Researcher: A tryptophan in a loop marks this site on the target, an AprI/Inh family metalloprotease inhibitor.

The target sequence is MASSLVLPSAGSLAGQWVITDKGVSCRVRLETQEMSSANGYALTLLTPCPEQLLPASSVAWRPAPDGIELLAHDGSSTVFFSREGNHYRSDIWNDTGKILKRKAG

The starting minibinder, of 94 residues, is GRSLRSGYFELRVKGKVRITIRRKPPRGTVIITIMNPNKIGDMVALEADLKSEEDVEELAEEIEEVLEEYGVEDAEEIAEEIEEILEEIVEELQ

Predicted complex (target, then binder):
Amino acid sequence: MASSLVLPSAGSLAGQWVITDKGVSCRVRLETQEMSSANGYALTLLTPCPEQLLPASSVAWRPAPDGIELLAHDGSSTVFFSREGNHYRSDIWNDTGKILKRKAG
Amino acid sequence: GRSLRSGYFELRVKGKVRITIRRKPPRGTVIITIMNPNKIGDMVALEADLKSEEDVEELAEEIEEVLEEYGVEDAEEIAEEIEEILEEIVEELQ
């Protein structure tokens, strides 16, 4: 029996986040300004992000019921972060990958 | 599209919907998202714990119904394709 999931609002997820993988990190802001070409919201880099940490094509984001999806200009997914407790993980199925976490304080 | 071995599968129905299937722990759990690619937030998301072929059949019927609501003309054929992919999960449990 399947159950319907509720989509979190963009406002509830907006703000500053840190992406970390293998000791490398960068800071981004999930905006609430819409980017209609991507069917999502604007993503802003607050610090430089190496390509291996965040594909340069990542320019937008949208909420998912169990995660946060980063998007290219055309709405194709560049990274999907699945909810894992108080943070998000890019490869939750294999228990590895990038971590997306709210910036403290 | 890709198989569910990586925990992810995606299928696009041009001009209608984008369908994604993601696995997450515990085993047998899937999240299906059927999304209008042209309107933010216009999607249906289903979560299911698949324990048997009957669970897969029920989920496929729900997917077909959602696809029909989005105006997908070959909804039954697409739902059957997805059913075959989801059956891989039940096979792993056996």

Modeller: The structures and binding effects are all predictions, and experiments might show something different. Every replacement is in the binder, and each step is compared with the current lead.

Researcher: What about asparagine in place of Ala45 and threonine in place of Glu47? These strand 4 residues pair backbones with target Leu5 and Ser3, respectively.

Modeller: The design is predicted to bind worse. Thr47 keeps its pairing, but Asn45 loses contact with target Leu5. Disrupted strand pairing may be responsible, though neither replacement is tested alone.

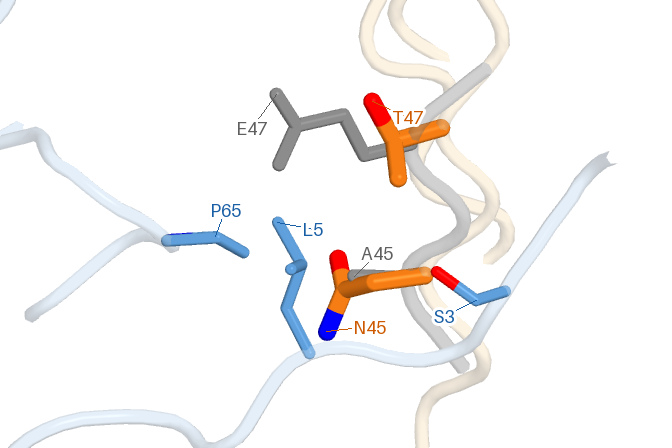
Asparagine in place of Ala45 and threonine in place of Glu47, with old side chains gray, new ones orange, and target Ser3, Leu5 and Pro65 blue. Each close-up shows one of several predicted models, with close polar atoms joined by dashes; the description keeps to bonds found in a majority of the models.

Researcher: And proline in place of Arg23, with glutamate in place of Met35? The originals lie against target Trp93 and Arg62, respectively.

Modeller: Predicted binding is about the same, so the starting design stays. Pro23 touches target Ile92 and Trp93, and Glu35 forms a salt bridge with target Arg62. Binder Ala45 loses its backbone pairing, perhaps offsetting those gains.

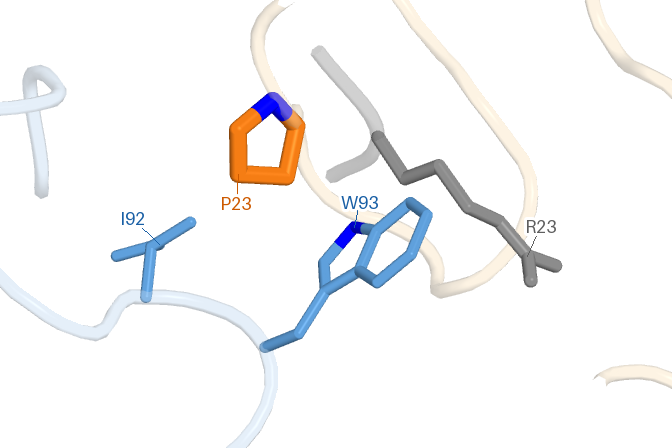
Proline in place of Arg23, beside target Ile92 and Trp93.

Researcher: Arg18 forms a salt bridge with target Glu69, while Ile40, in a loop, nestles against target Glu34, Asn39, Gly40 and Tyr41. What about histidine in place of Arg18 and leucine in place of Ile40?

Modeller: It is about as likely to bind, by the model, and is not kept. Leu40 preserves the loop's contacts. His18 loses the salt bridge but also removes a positive charge near target Arg62, effects that may cancel.

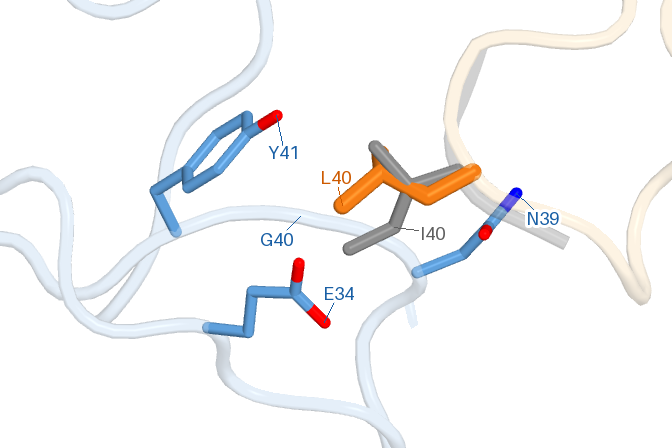
Leucine in place of Ile40, with target Glu34, Asn39, Gly40 and Tyr41.

Researcher: What comes of isoleucine in place of Arg23, against target Trp93, and glutamate in place of Met43, against target Leu7?

Modeller: Together they are predicted to stabilize the complex, and this becomes the current lead. Both keep those contacts, while Ile23 adds a backbone hydrogen bond to the tryptophan and Glu43 a salt bridge to target Arg62. Either addition could explain the gain.

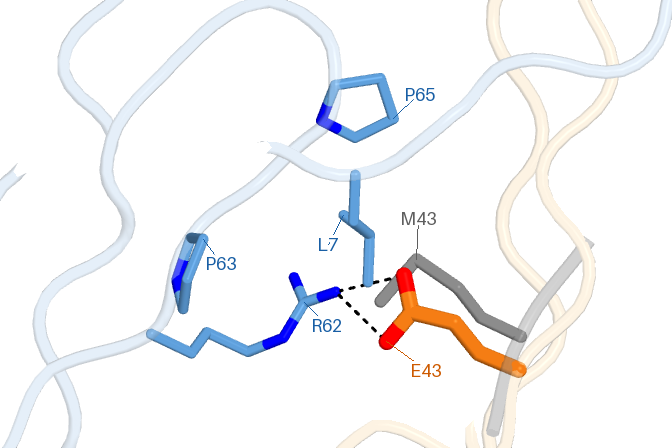
Glutamate in place of Met43, with target Leu7, Arg62, Pro63 and Pro65.

Researcher: And proline in place of Ile40, whose backbone hydrogen-bonds to target Asn39?

Modeller: The design is far less likely to bind, by the model. Pro40 only grazes that asparagine, and binder Asn36 loses its own bond to it. Proline lacks an amide hydrogen and restricts the backbone, which probably spoils the loop's fit.

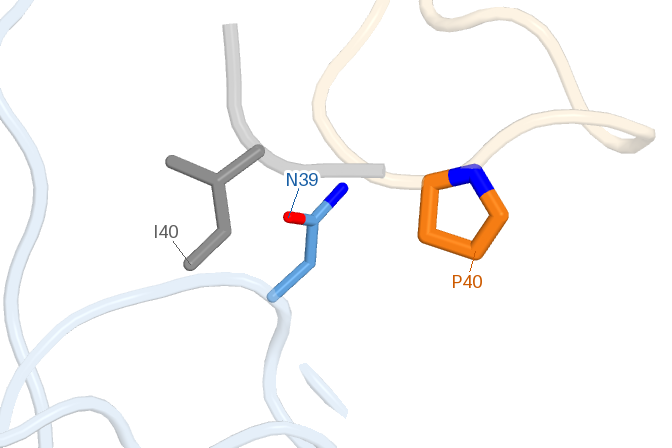
Proline in place of Ile40 near target Asn39, with the old binder overlaid on the new pose.

Researcher: Arg22, on strand 2, pairs with target Asp66, rests on Phe80 and hydrogen-bonds to Ser82. What about threonine in place of Arg22, plus isoleucine in place of Glu43, the partner of target Arg62?

Modeller: That is predicted to bind far worse. Thr22 scarcely reaches the target, and Ile43 retains only target Leu7. Losing both salt bridges is a plausible cause, but their shares are unknown.

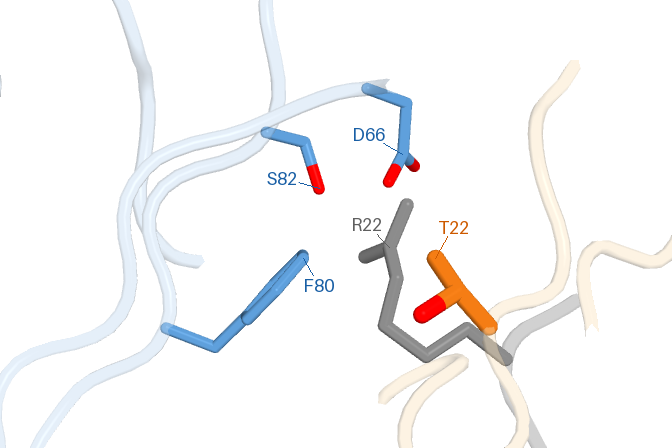
Threonine in place of Arg22, with target Asp66, Phe80 and Ser82.

Researcher: How about serine in place of Tyr8 and asparagine in place of Lys24? The tyrosine brushes target Glu69 and Ser77, the lysine target Asp66 and Trp93.

Modeller: The pair is predicted to destabilize the complex. Neither new residue holds a contact, and binder Ile23 loses its hydrogen bond to target Trp93. The longer side chains may help seat their neighbours.

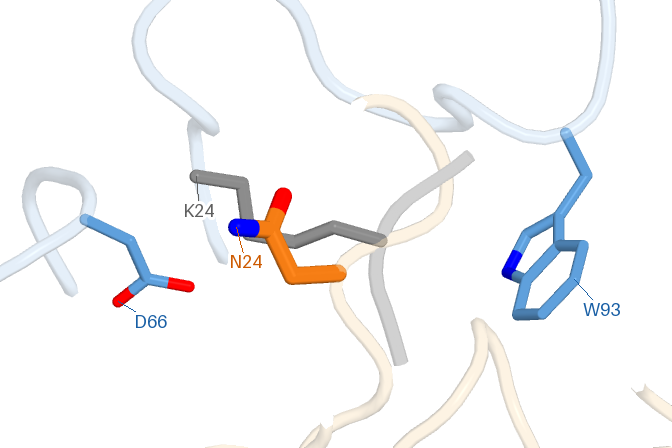
Asparagine in place of Lys24, with target Asp66 and Trp93.

Researcher: And threonine in place of Glu10, on strand 1, which just reaches target Ser77?

Modeller: By the model, it is less likely to bind. Thr10 has no lasting contact, and binder Arg12 loses its hydrogen bond to the backbone of target Gly75. Other bonds appear, however, so the contacts give no clear reason.

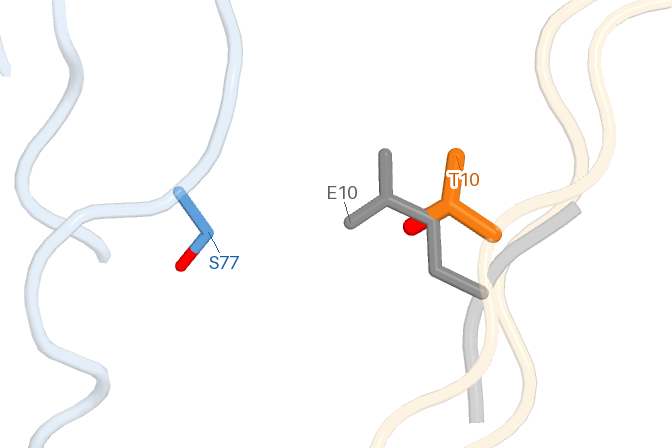
Threonine in place of Glu10, near target Ser77.

Researcher: What about methionine in place of Glu43, which pairs with target Arg62, and leucine in place of Glu83, off the interface on helix 2?

Modeller: This step is predicted to destabilize the complex. Met43 touches target Leu7 but cannot form the salt bridge, and binder Arg18 loses its bridge too. Leu83 makes no contact, so position 43 is the likelier cause.

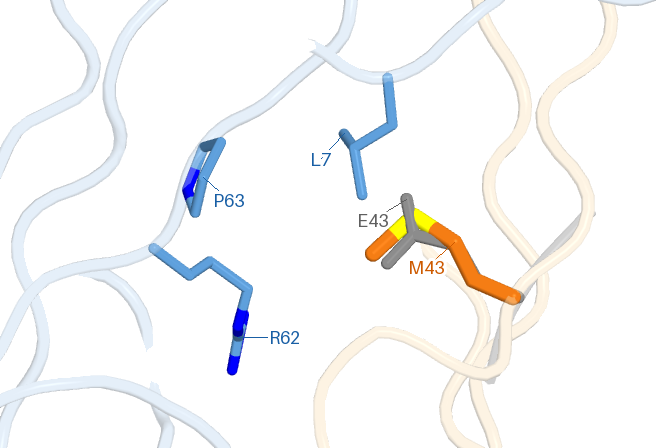
Methionine in place of Glu43, with target Leu7, Arg62 and Pro63.

Researcher: Suppose methionine in place of Glu43 comes with arginine in place of Ser6, a loop residue grazing target Trp93?

Modeller: Again it is predicted to bind worse. Arg6 still only grazes the tryptophan, and the same salt bridges disappear. The two steps suggest that the charge at 43 matters, though neither isolates it.

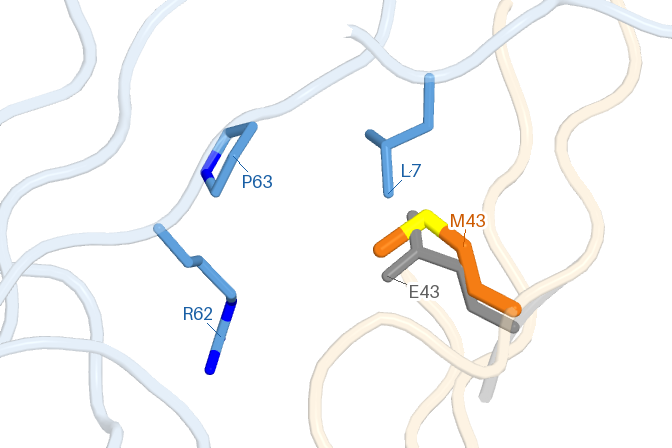
Methionine in place of Glu43, beside target Leu7, Arg62 and Pro63.

Researcher: And serine in place of Ala45, with glutamine in place of Leu46? The alanine pairs with target Leu5, while the leucine skims target Ala2, Ser3 and Ser4.

Modeller: Predicted binding hardly changes, and the current lead stays. Ser45 keeps the backbone pairing, and Gln46 hydrogen-bonds to target Ser4. Serine is probably small enough to leave the strands aligned.

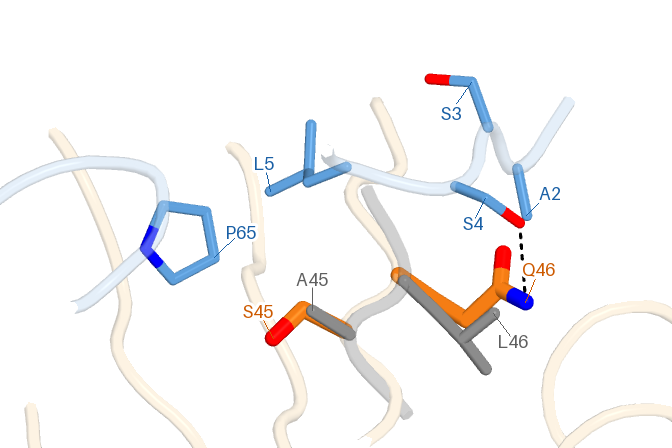
Serine in place of Ala45 and glutamine in place of Leu46, with target Ala2 through Leu5 and Pro65.

Researcher: What about lysine in place of Arg12, bonded to target Gly75, with proline in place of Ile40, seated around target Asn39?

Modeller: They are predicted to destabilize the complex greatly. Lys12 gains a salt bridge and hydrogen bond with target Asp74, but Pro40 sheds nearly all contact. The proline probably dominates, given its effect alone.

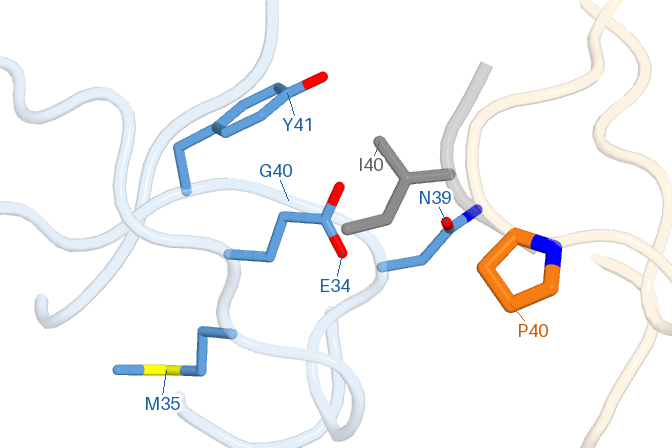
Proline in place of Ile40, with target Glu34, Met35, Asn39, Gly40 and Tyr41.

Researcher: And proline in place of Ile40 with glutamate in place of Ile85, a helix 2 residue without target contacts?

Modeller: This too is predicted to bind far worse. Neither new residue holds the target, and binder Asn36 again loses target Asn39. The disturbed loop seems explanation enough.

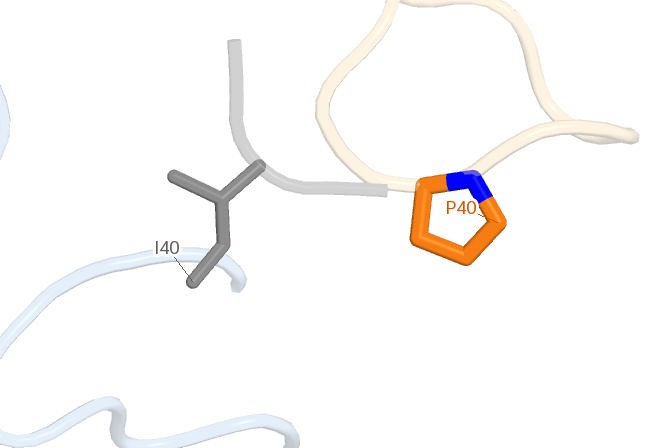
Proline in place of Ile40, with the old binder overlaid on the new pose and no target residue near enough to draw.

Researcher: Pro25 sits in a loop against target Ile92 and Trp93. What does phenylalanine in place of Pro25 do?

Modeller: It makes the design less likely to bind, by the model. Phe25 touches only the tryptophan, which binder Ile23 now loses. The compact, rigid proline may position this stretch better than a bulky ring does.

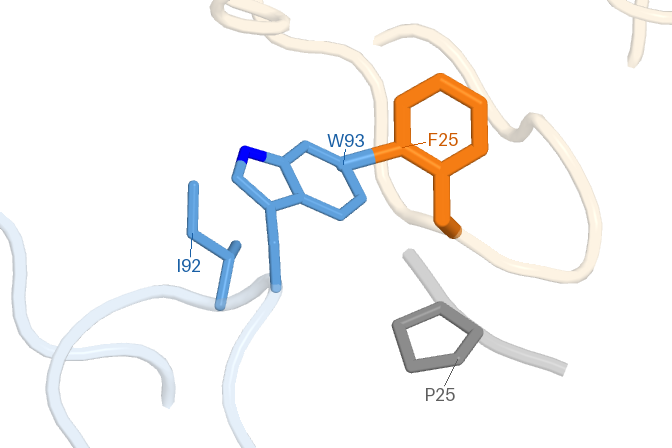
Phenylalanine in place of Pro25, with target Ile92 and Trp93.

Researcher: How about glutamate in place of Arg18, the partner of target Glu69, and valine in place of Ile40, against target Asn39 and its neighbours?

Modeller: The combination is predicted to bind worse. Val40 keeps the loop's contacts, but Glu18 makes none, and binder Glu43 loses target Arg62. Repulsion from target Glu69 may contribute, as may valine's smaller size.

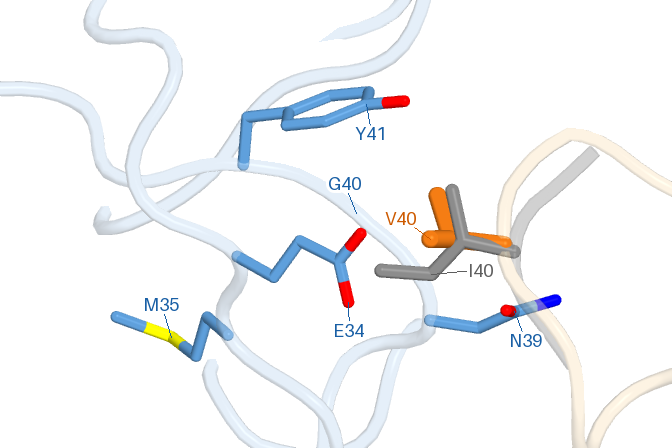
Valine in place of Ile40, with target Glu34, Met35, Asn39, Gly40 and Tyr41.

Researcher: And aspartate in place of Thr33, on strand 3, which lightly touches target Arg62 and Pro65?

Modeller: It is predicted to bind better and becomes the current lead. Asp33 rests against the proline and forms a salt bridge with the arginine. That positive side chain apparently suits a second acidic partner alongside binder Glu43.

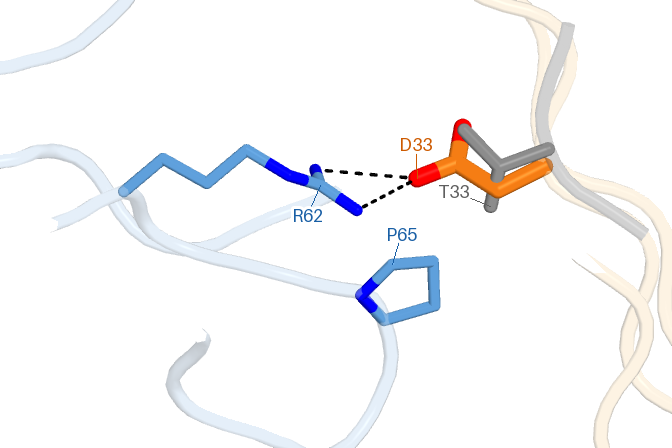
Aspartate in place of Thr33, with target Arg62 and Pro65.

Researcher: What about asparagine in place of Gly7, which skims target Trp93 from a loop, and phenylalanine in place of Ile85, off the interface?

Modeller: The design is more likely to bind, by the model, and both are kept. Asn7 lies against the tryptophan, while Phe85 makes no target contact. Fuller coverage of the ring may help, but an effect through the binder's fold is also possible.

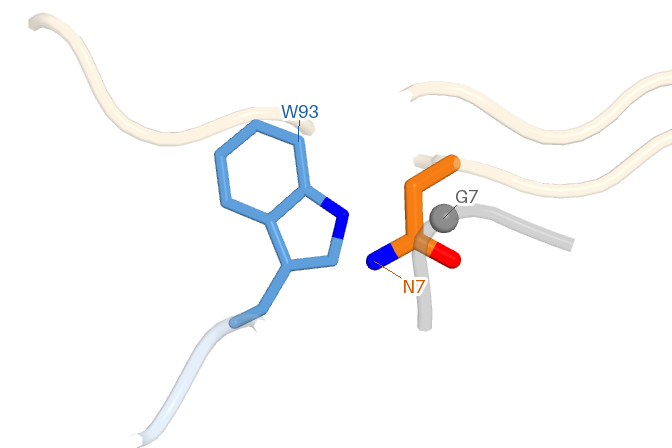
Asparagine in place of Gly7, beside target Trp93.

Researcher: Which design comes out best overall?

Modeller: That one, carrying Asn7, Ile23, Asp33, Glu43 and Phe85. It is predicted to bind far better than the start.

Its sequence is GRSLRSNYFELRVKGKVRITIRIKPPRGTVIIDIMNPNKIGDEVALEADLKSEEDVEELAEEIEEVLEEYGVEDAEEIAEEIEEFLEEIVEELQ

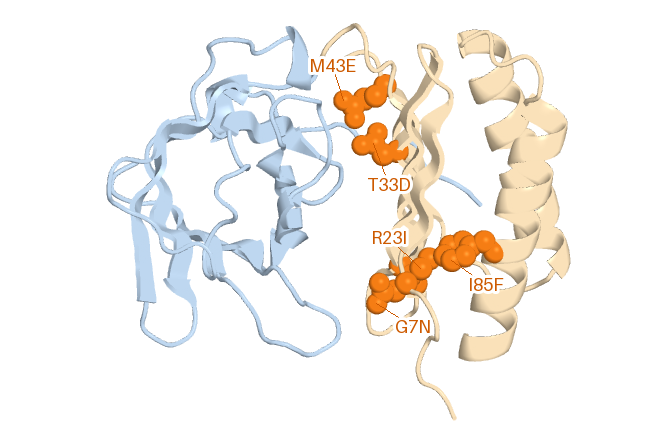
The final complex, with the target pale blue, the binder pale orange and side chains that differ from the start as orange spheres.

Researcher: So what does this target want from a binder?

Modeller: The predictions favor acidic side chains at binder positions 33 and 43, facing target Arg62, and close packing around target Trp93 from binder Asn7, Ile23 and Pro25. They favor a branched hydrophobic residue at 40, isoleucine or perhaps leucine, with its backbone free to bond to target Asn39. Paired replacements also suggest keeping a long, positive side chain at 22 and a small one at 45, where strand 4 pairs with the target's N-terminal segment.

Above all, they argue against proline at 40. They also disfavor phenylalanine at 25 and threonine at 10 and, less certainly, an acid at 18 or shorter side chains at 8 and 24.